The target is a CobW C-terminal domain-containing protein from an unclassified Clostridium.

Target sequence: MNFTGIVKKNNLEKFLNIIKTNSYRIKGFFHLEEGWHQVDVVGKNIDYKPCEPKESSQLVFISKIGPNIIKPIINNWNEIIGEKMELKN

Starting minibinder sequence: SKVYWVLPINIGDSKLSKEEFKKFKKKLNKLVDKLGDEDDDEEQEKIMKEIEKLAKENGVSMSLKKFN

The predicted pose of the binder on its target:
Amino acid sequence: MNFTGIVKKNNLEKFLNIIKTNSYRIKGFFHLEEGWHQVDVVGKNIDYKPCEPKESSQLVFISKIGPNIIKPIINNWNEIIGEKMELKN
Amino acid sequence: SKVYWVLPINIGDSKLSKEEFKKFKKKLNKLVDKLGDEDDDEEQEKIMKEIEKLAKENGVSMSLKKFN
Repeated sequence: MNFTGIVKKNNLEKFLNIIKTNSYRIKGFFHLEEGWHQVDVVGKNIDYKPCEPKESSQLVFISKIGPNIIKPIINNWNEIIGEKMELKN
Repeated sequence: SKVYWVLPINIGDSKLSKEEFKKFKKKLNKLVDKLGDEDDDEEQEKIMKEIEKLAKENGVSMSLKKFN
């Protein structure tokens, strides 16, 4: 079973919209199907800027709820991005 | 009370089955609860490293940093 490192913008946006309610800020770099983008989430706003390629996709979360934010991050990542690319038995 | 948690997450290939991922989430949730209940800085650091190790073993690269 393999997950691709390239994600549809709509799926990343769906994920970020869910997690942003528990974050002061989310920022990073992400390899989307449309190319590499800088991603910055402040409050309700999600900003995407094309950028130069990076070594890997990374998002940094500044949590309003401490380490508990890990749970919704992992669950929603799997549900929105991971399961759509999940290898079935 | 200026505690910030910073979680860099890298996208990697996961070879986990649906059942393996469910077990991973269960183990991760327990460690996250344990971390949330811990007040001692040294014990928090140990739990953070356990979380990072568990995630790495399952194809998720994450780093936890507490800011005061």

Every structure and effect reported here is a computed prediction, not a measurement.

## Design 1: F21L+L64V

The F21L+L64V variant is predicted to bind far more weakly than the starting binder, which remains the incumbent (the best design so far). Originally, F21 in the binder's first helix rests against target N78, and L64 in its second strand against target I70. Both replacements are smaller, and the variant has no reliable placement. Lost hydrophobic packing is a plausible cause, at either site or both.

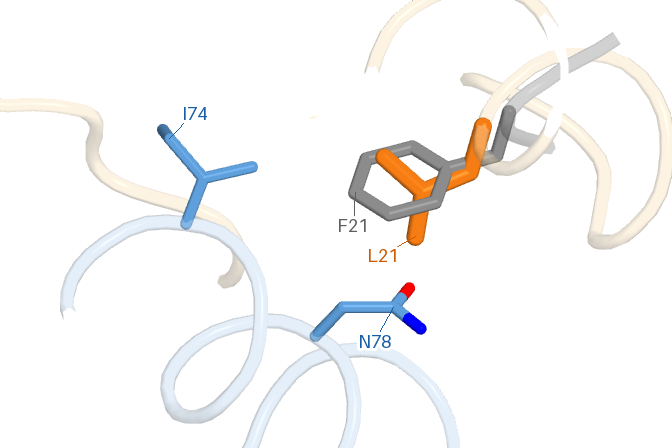
F21L laid onto the earlier pose near target I74 and N78, with the old side chain gray, the new one orange and target residues blue. Each close-up shows one of several predicted models, with close polar atoms joined by dashes; the text follows the consensus of the predictions, so the two can differ.

## Design 2: S14M

S14M produces tighter predicted binding and becomes the incumbent. The loop serine has no consistent target contact, whereas methionine grazes target W77 and M85. The binder also repositions, bringing its L7, I9 and N10 against target I69, I73 and Q58, respectively. The gain may owe more to this seating than to methionine's own light contacts.

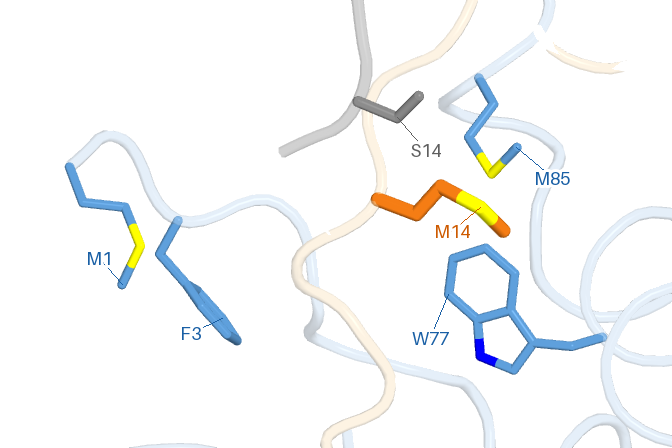
S14M with target M1, F3, W77 and M85.

## Design 3: D13E+F24D

For D13E+F24D, the prediction is far worse, and the incumbent stands. Loop position 13 makes no lasting contact with either side chain. In the first helix, F24 brushes target I74, but aspartate does not. Binder L28 and M62 lose target I70, and binder N10 loses its hydrogen bond to target Q58, despite new packing elsewhere. A charge beside this hydrophobic patch may be disruptive, although D13E could also contribute.

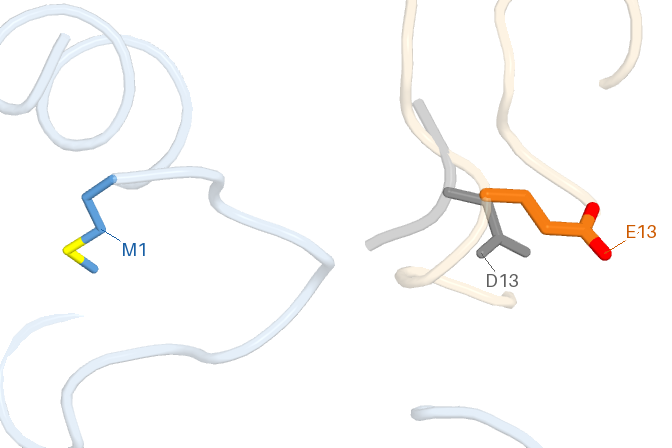
D13E with target M1.

## Design 4: K15Q+S17M

The predicted interface of K15Q+S17M is worse than the incumbent's, and the pair is dropped. Both positions lie in a binder loop. Lysine and glutamine at 15 each skim target T4 and M85, while neither residue at 17 engages the target. Binder Y4 even gains packing against target I62, so the contacts do not explain the decline.

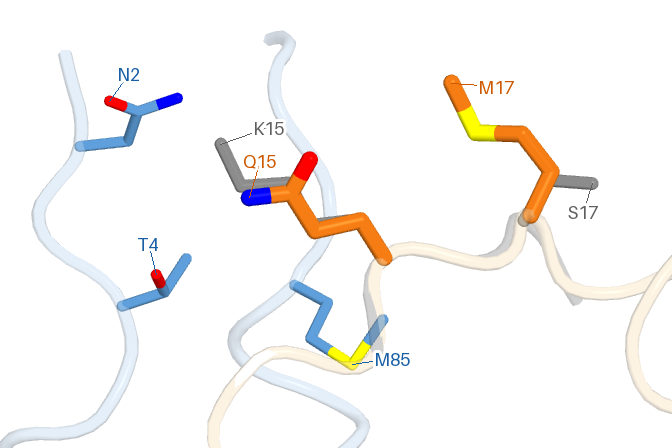
K15Q+S17M with target N2, T4 and M85.

## Design 5: V6L+L16I

For V6L+L16I, binding is expected to fall sharply, so neither substitution is kept. V6, in the binder's first strand, lightly touches target V60, F61 and I62; leucine settles against V60 alone. Loop position 16 has no stable contact before or after. The binder moves, its N10 losing the hydrogen bond to target Q58 and its M62 leaving target I70. Leucine may suit the strand less well than β-branched valine, but its effect is not isolated.

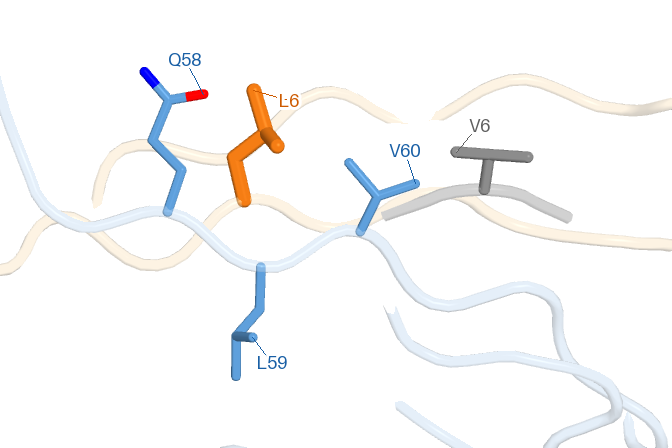
V6L with target Q58, L59 and V60, the old binder laid onto the new pose.

## Design 6: K25F+G36D

The K25F+G36D variant is predicted to bind more tightly and becomes the incumbent. Both substitutions are in the binder's first helix. K25 rests on target N75, whereas phenylalanine spans K71, I74 and N75. Aspartate at 36 adds a hydrogen bond to target N68, where glycine had no regular contact. Binder Y4, M14 and F24 also gain packing. Broader nonpolar coverage and the new polar contact could each help.

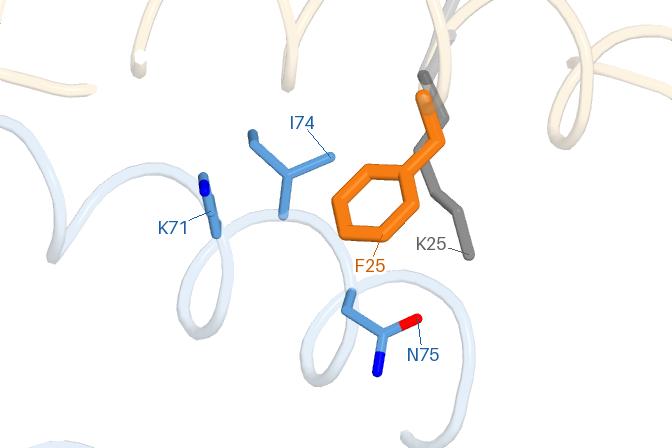
K25F with target K71, I74 and N75.

## Design 7: F25M+S63R

F25M+S63R produces much looser predicted binding and is discarded. It removes the ring covering target K71, I74 and N75, and places a long, charged side chain at a second-strand position with no persistent target contact. No dependable binding arrangement emerges, leaving the responsible substitution unclear.

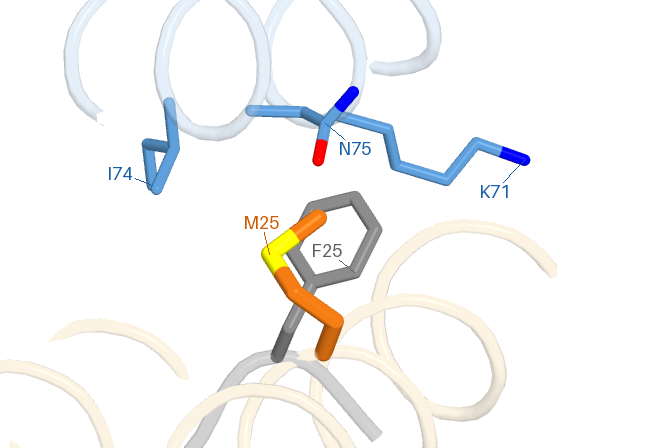
F25M with target K71, I74 and N75.

## Design 8: F21M

For F21M, the predicted result is far worse, and the incumbent is retained. F21 lies against target I74 and N78, and with methionine the binder cannot be placed with confidence. This lone substitution suggests that hydrophobicity is insufficient here, and that the rigid ring matters for the interface or the binder's own fold.

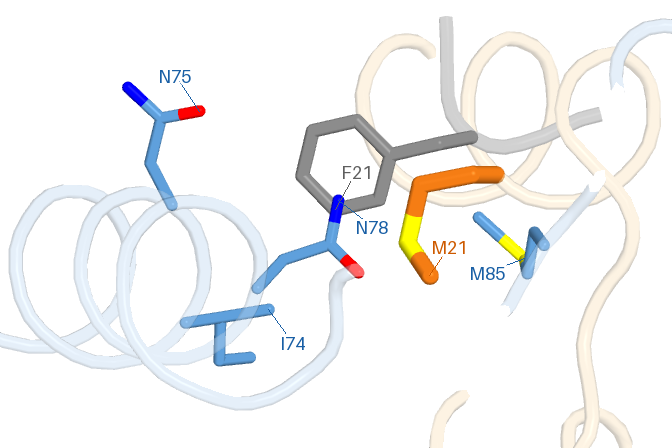
F21M with target I74, N75, N78 and M85.

## Design 9: I11L+F25M

The modelled interface of I11L+F25M is far worse than the incumbent's, and the pair is set aside. Binder loop residue I11 nestles among target F15, F30, L59, F61 and W77; leucine keeps only W77. Methionine at 25 retains target K71 and I74 but loses N75. The pose changes, with binder W5 switching its backbone hydrogen bond from target S63 to F61, and binder L7 losing its bond to F61. This slip in strand register may underlie the loss.

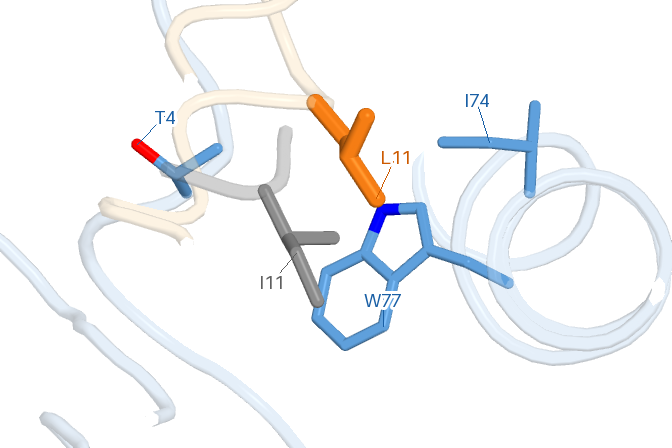
I11L with target T4, I74 and W77, the old binder laid onto the new pose.

## Design 10: Y4I+I11L

For Y4I+I11L, binding is expected to rise, making this the incumbent. In the binder's first strand, Y4 lies against target I62, which isoleucine only grazes. L11 now contacts target F15, I73 and W77, and its backbone hydrogen-bonds to W77. Leucine can therefore fit this hydrophobic pocket, so the loss in design 9 probably involves F25M. Neither substitution can be credited alone for the gain.

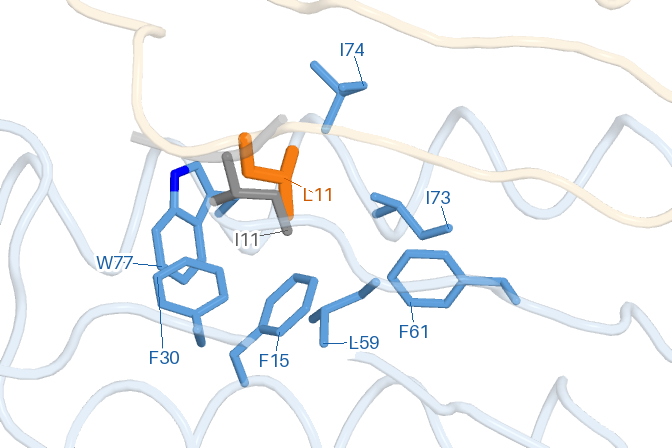
I11L with target F15, F30, L59, F61, I73, I74 and W77.

## Design 11: N10T+F21K

The N10T+F21K variant is predicted to bind far more weakly and is not retained. First-strand N10 hydrogen-bonds to target S56 and Q58, which the shorter threonine scarcely reaches. Lysine at 21 exchanges packing on target I74 and N78 for a salt bridge with target E79. Binder L11 gains contacts with the target strand but leaves target F15 and I73. The new charge pair apparently cannot offset these losses.

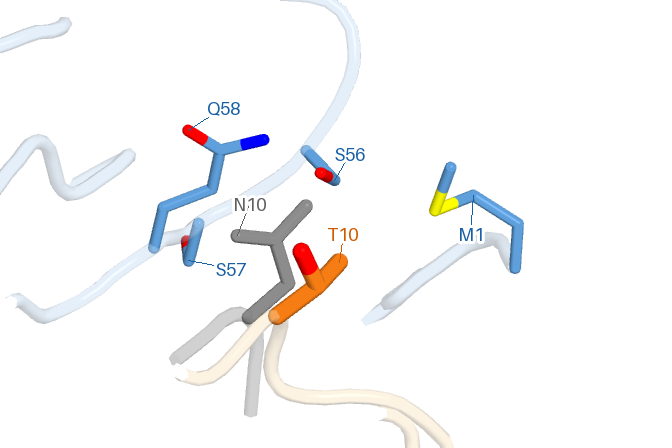
N10T with target M1, S56, S57 and Q58.

## Design 12: F25I+N29Y

F25I+N29Y produces roughly equivalent predicted binding, so the incumbent stays. Isoleucine at 25 keeps target I74 but gives up K71 and N75, while tyrosine, one helical turn along, rests on target K71 as asparagine does. Contacts around binder L11 rearrange. A ring at 25 thus appears dispensable in this pairing, perhaps because Y29 compensates.

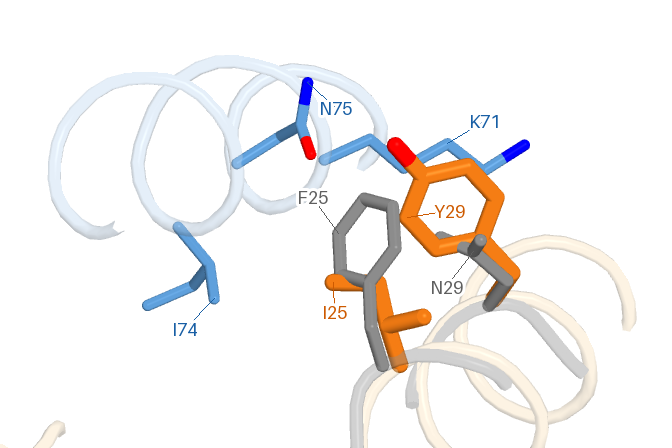
F25I+N29Y with target K71, I74 and N75.

## Design 13: L7K+D36L

For L7K+D36L, the prediction is far worse, and both are dropped. First-strand L7 forms a backbone hydrogen bond with target F61 and sits against target I69 and I70, while D36 now only brushes target N68. The variant has no credible pose. Placing lysine against two isoleucines is the likelier cause, although the substitutions are not separated.

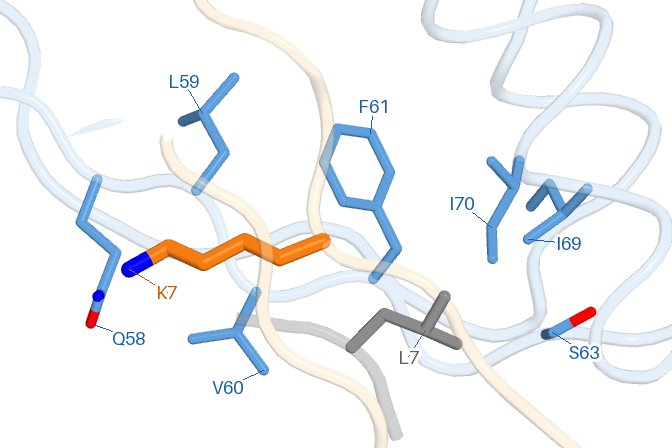
L7K laid onto the earlier pose, with target Q58, L59, V60, F61, S63, I69 and I70.

## Design 14: I9V

The predicted interface of I9V is far worse than that of the incumbent, which stands. Valine preserves this strand position's backbone hydrogen bond to target L59 and its packing on target F61, but misses target I73. The binder shifts, its L11 also leaving I73 and its M62 leaving target I70. A single methylene group seems to help seat the wider interface.

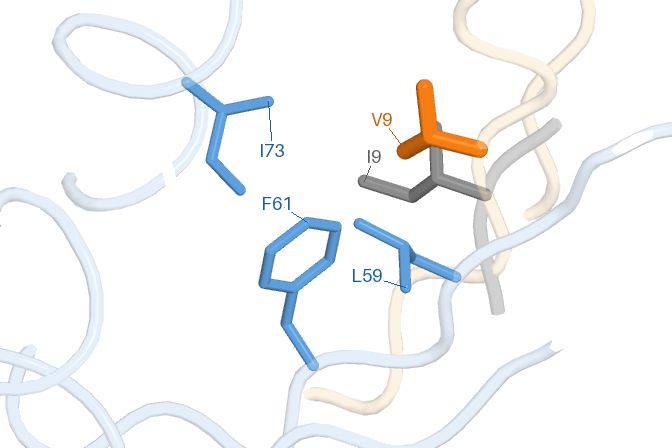
I9V with target L59, F61 and I73.

## Design 15: W5L+F21T

For W5L+F21T, binding is expected to fall steeply, and the incumbent is unchanged. First-strand W5 covers target G66 and P67 and forms a backbone hydrogen bond with target S63, while F21 covers target I74 and N78. With both rings removed, no reliable pose is found. Given the sensitivity of position 21, this says little about W5 alone.

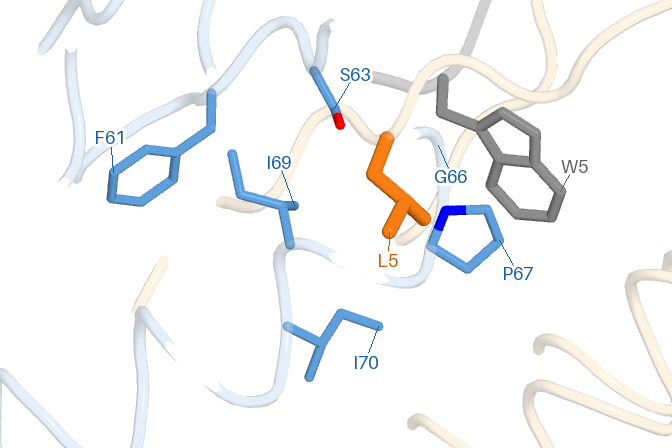
W5L with target F61, S63, G66, P67, I69 and I70.

## Design 16: K15R

The K15R variant is predicted to bind about as well as the incumbent and is not adopted. Both long, positive side chains lie against target F3. Arginine adds a hydrogen bond to that residue's backbone, which may bring little because an exposed loop contact competes with water.

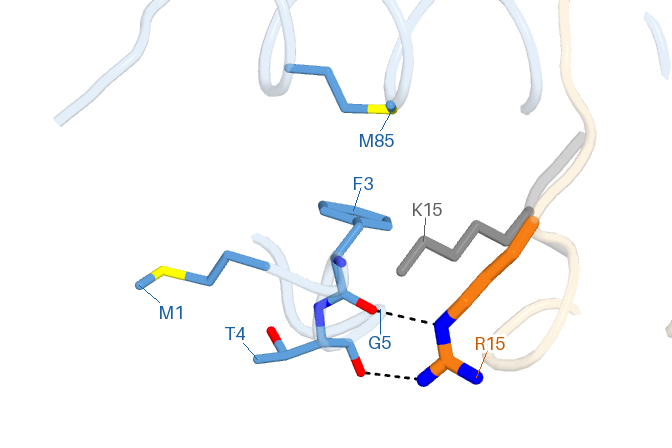
K15R with target M1, F3, T4, G5 and M85.

## Best design and target preferences

The best overall is design 10, which carries Y4I+I11L+S14M+K25F+G36D. Its interface is modelled with confidence, and its predicted binding is far better than that of the starting binder.

Final sequence: SKVIWVLPINLGDMKLSKEEFKKFFKKLNKLVDKLDDEDDDEEQEKIMKEIEKLAKENGVSMSLKKFN

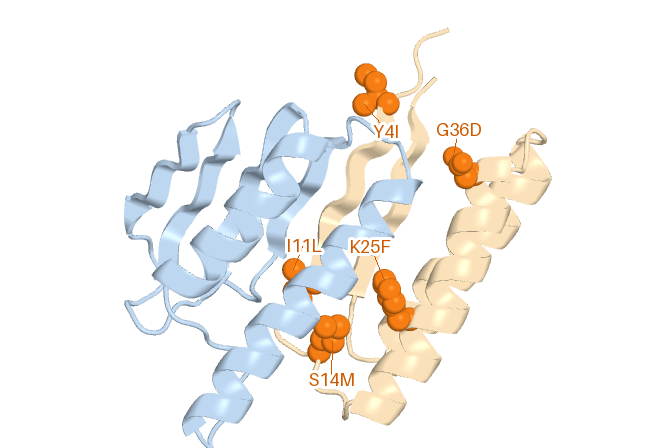
The final complex, with the target pale blue, the binder pale orange and side chains that differ from the start as orange spheres.

The predictions favor a binder strand held in register, with W5, L7 and I9 hydrogen-bonding through their backbones to target S63, F61 and L59, respectively. The preferred binder side chains are nonpolar at 7, for target I69 and I70, and isoleucine rather than valine at 9, to reach target I73. Binder N10 supplies polar contacts to target S56 and Q58. Leucine or isoleucine at 11 fits beside target F15 and W77, and methionine is favored over serine at 14.

Against the target helix, the predictions favor phenylalanine at binder position 21 and a hydrophobic face around target I70 and I74, formed by binder F24, F25, L28, V32, V60, M62 and L64. Binder D33 adds a salt bridge to target K71. Several of these roles rest on modelled contacts alone, whereas positions 9, 14 and 21 have direct support from single substitutions.

The predictions argue against shortening binder I9 or replacing F21 with a nonaromatic residue. With less certainty, because these appear only in pairs, they also disfavor methionine at 25 and charges at 7 or 24. Added polar contacts appear to be no substitute for keeping the strand aligned and the hydrophobic surface covered.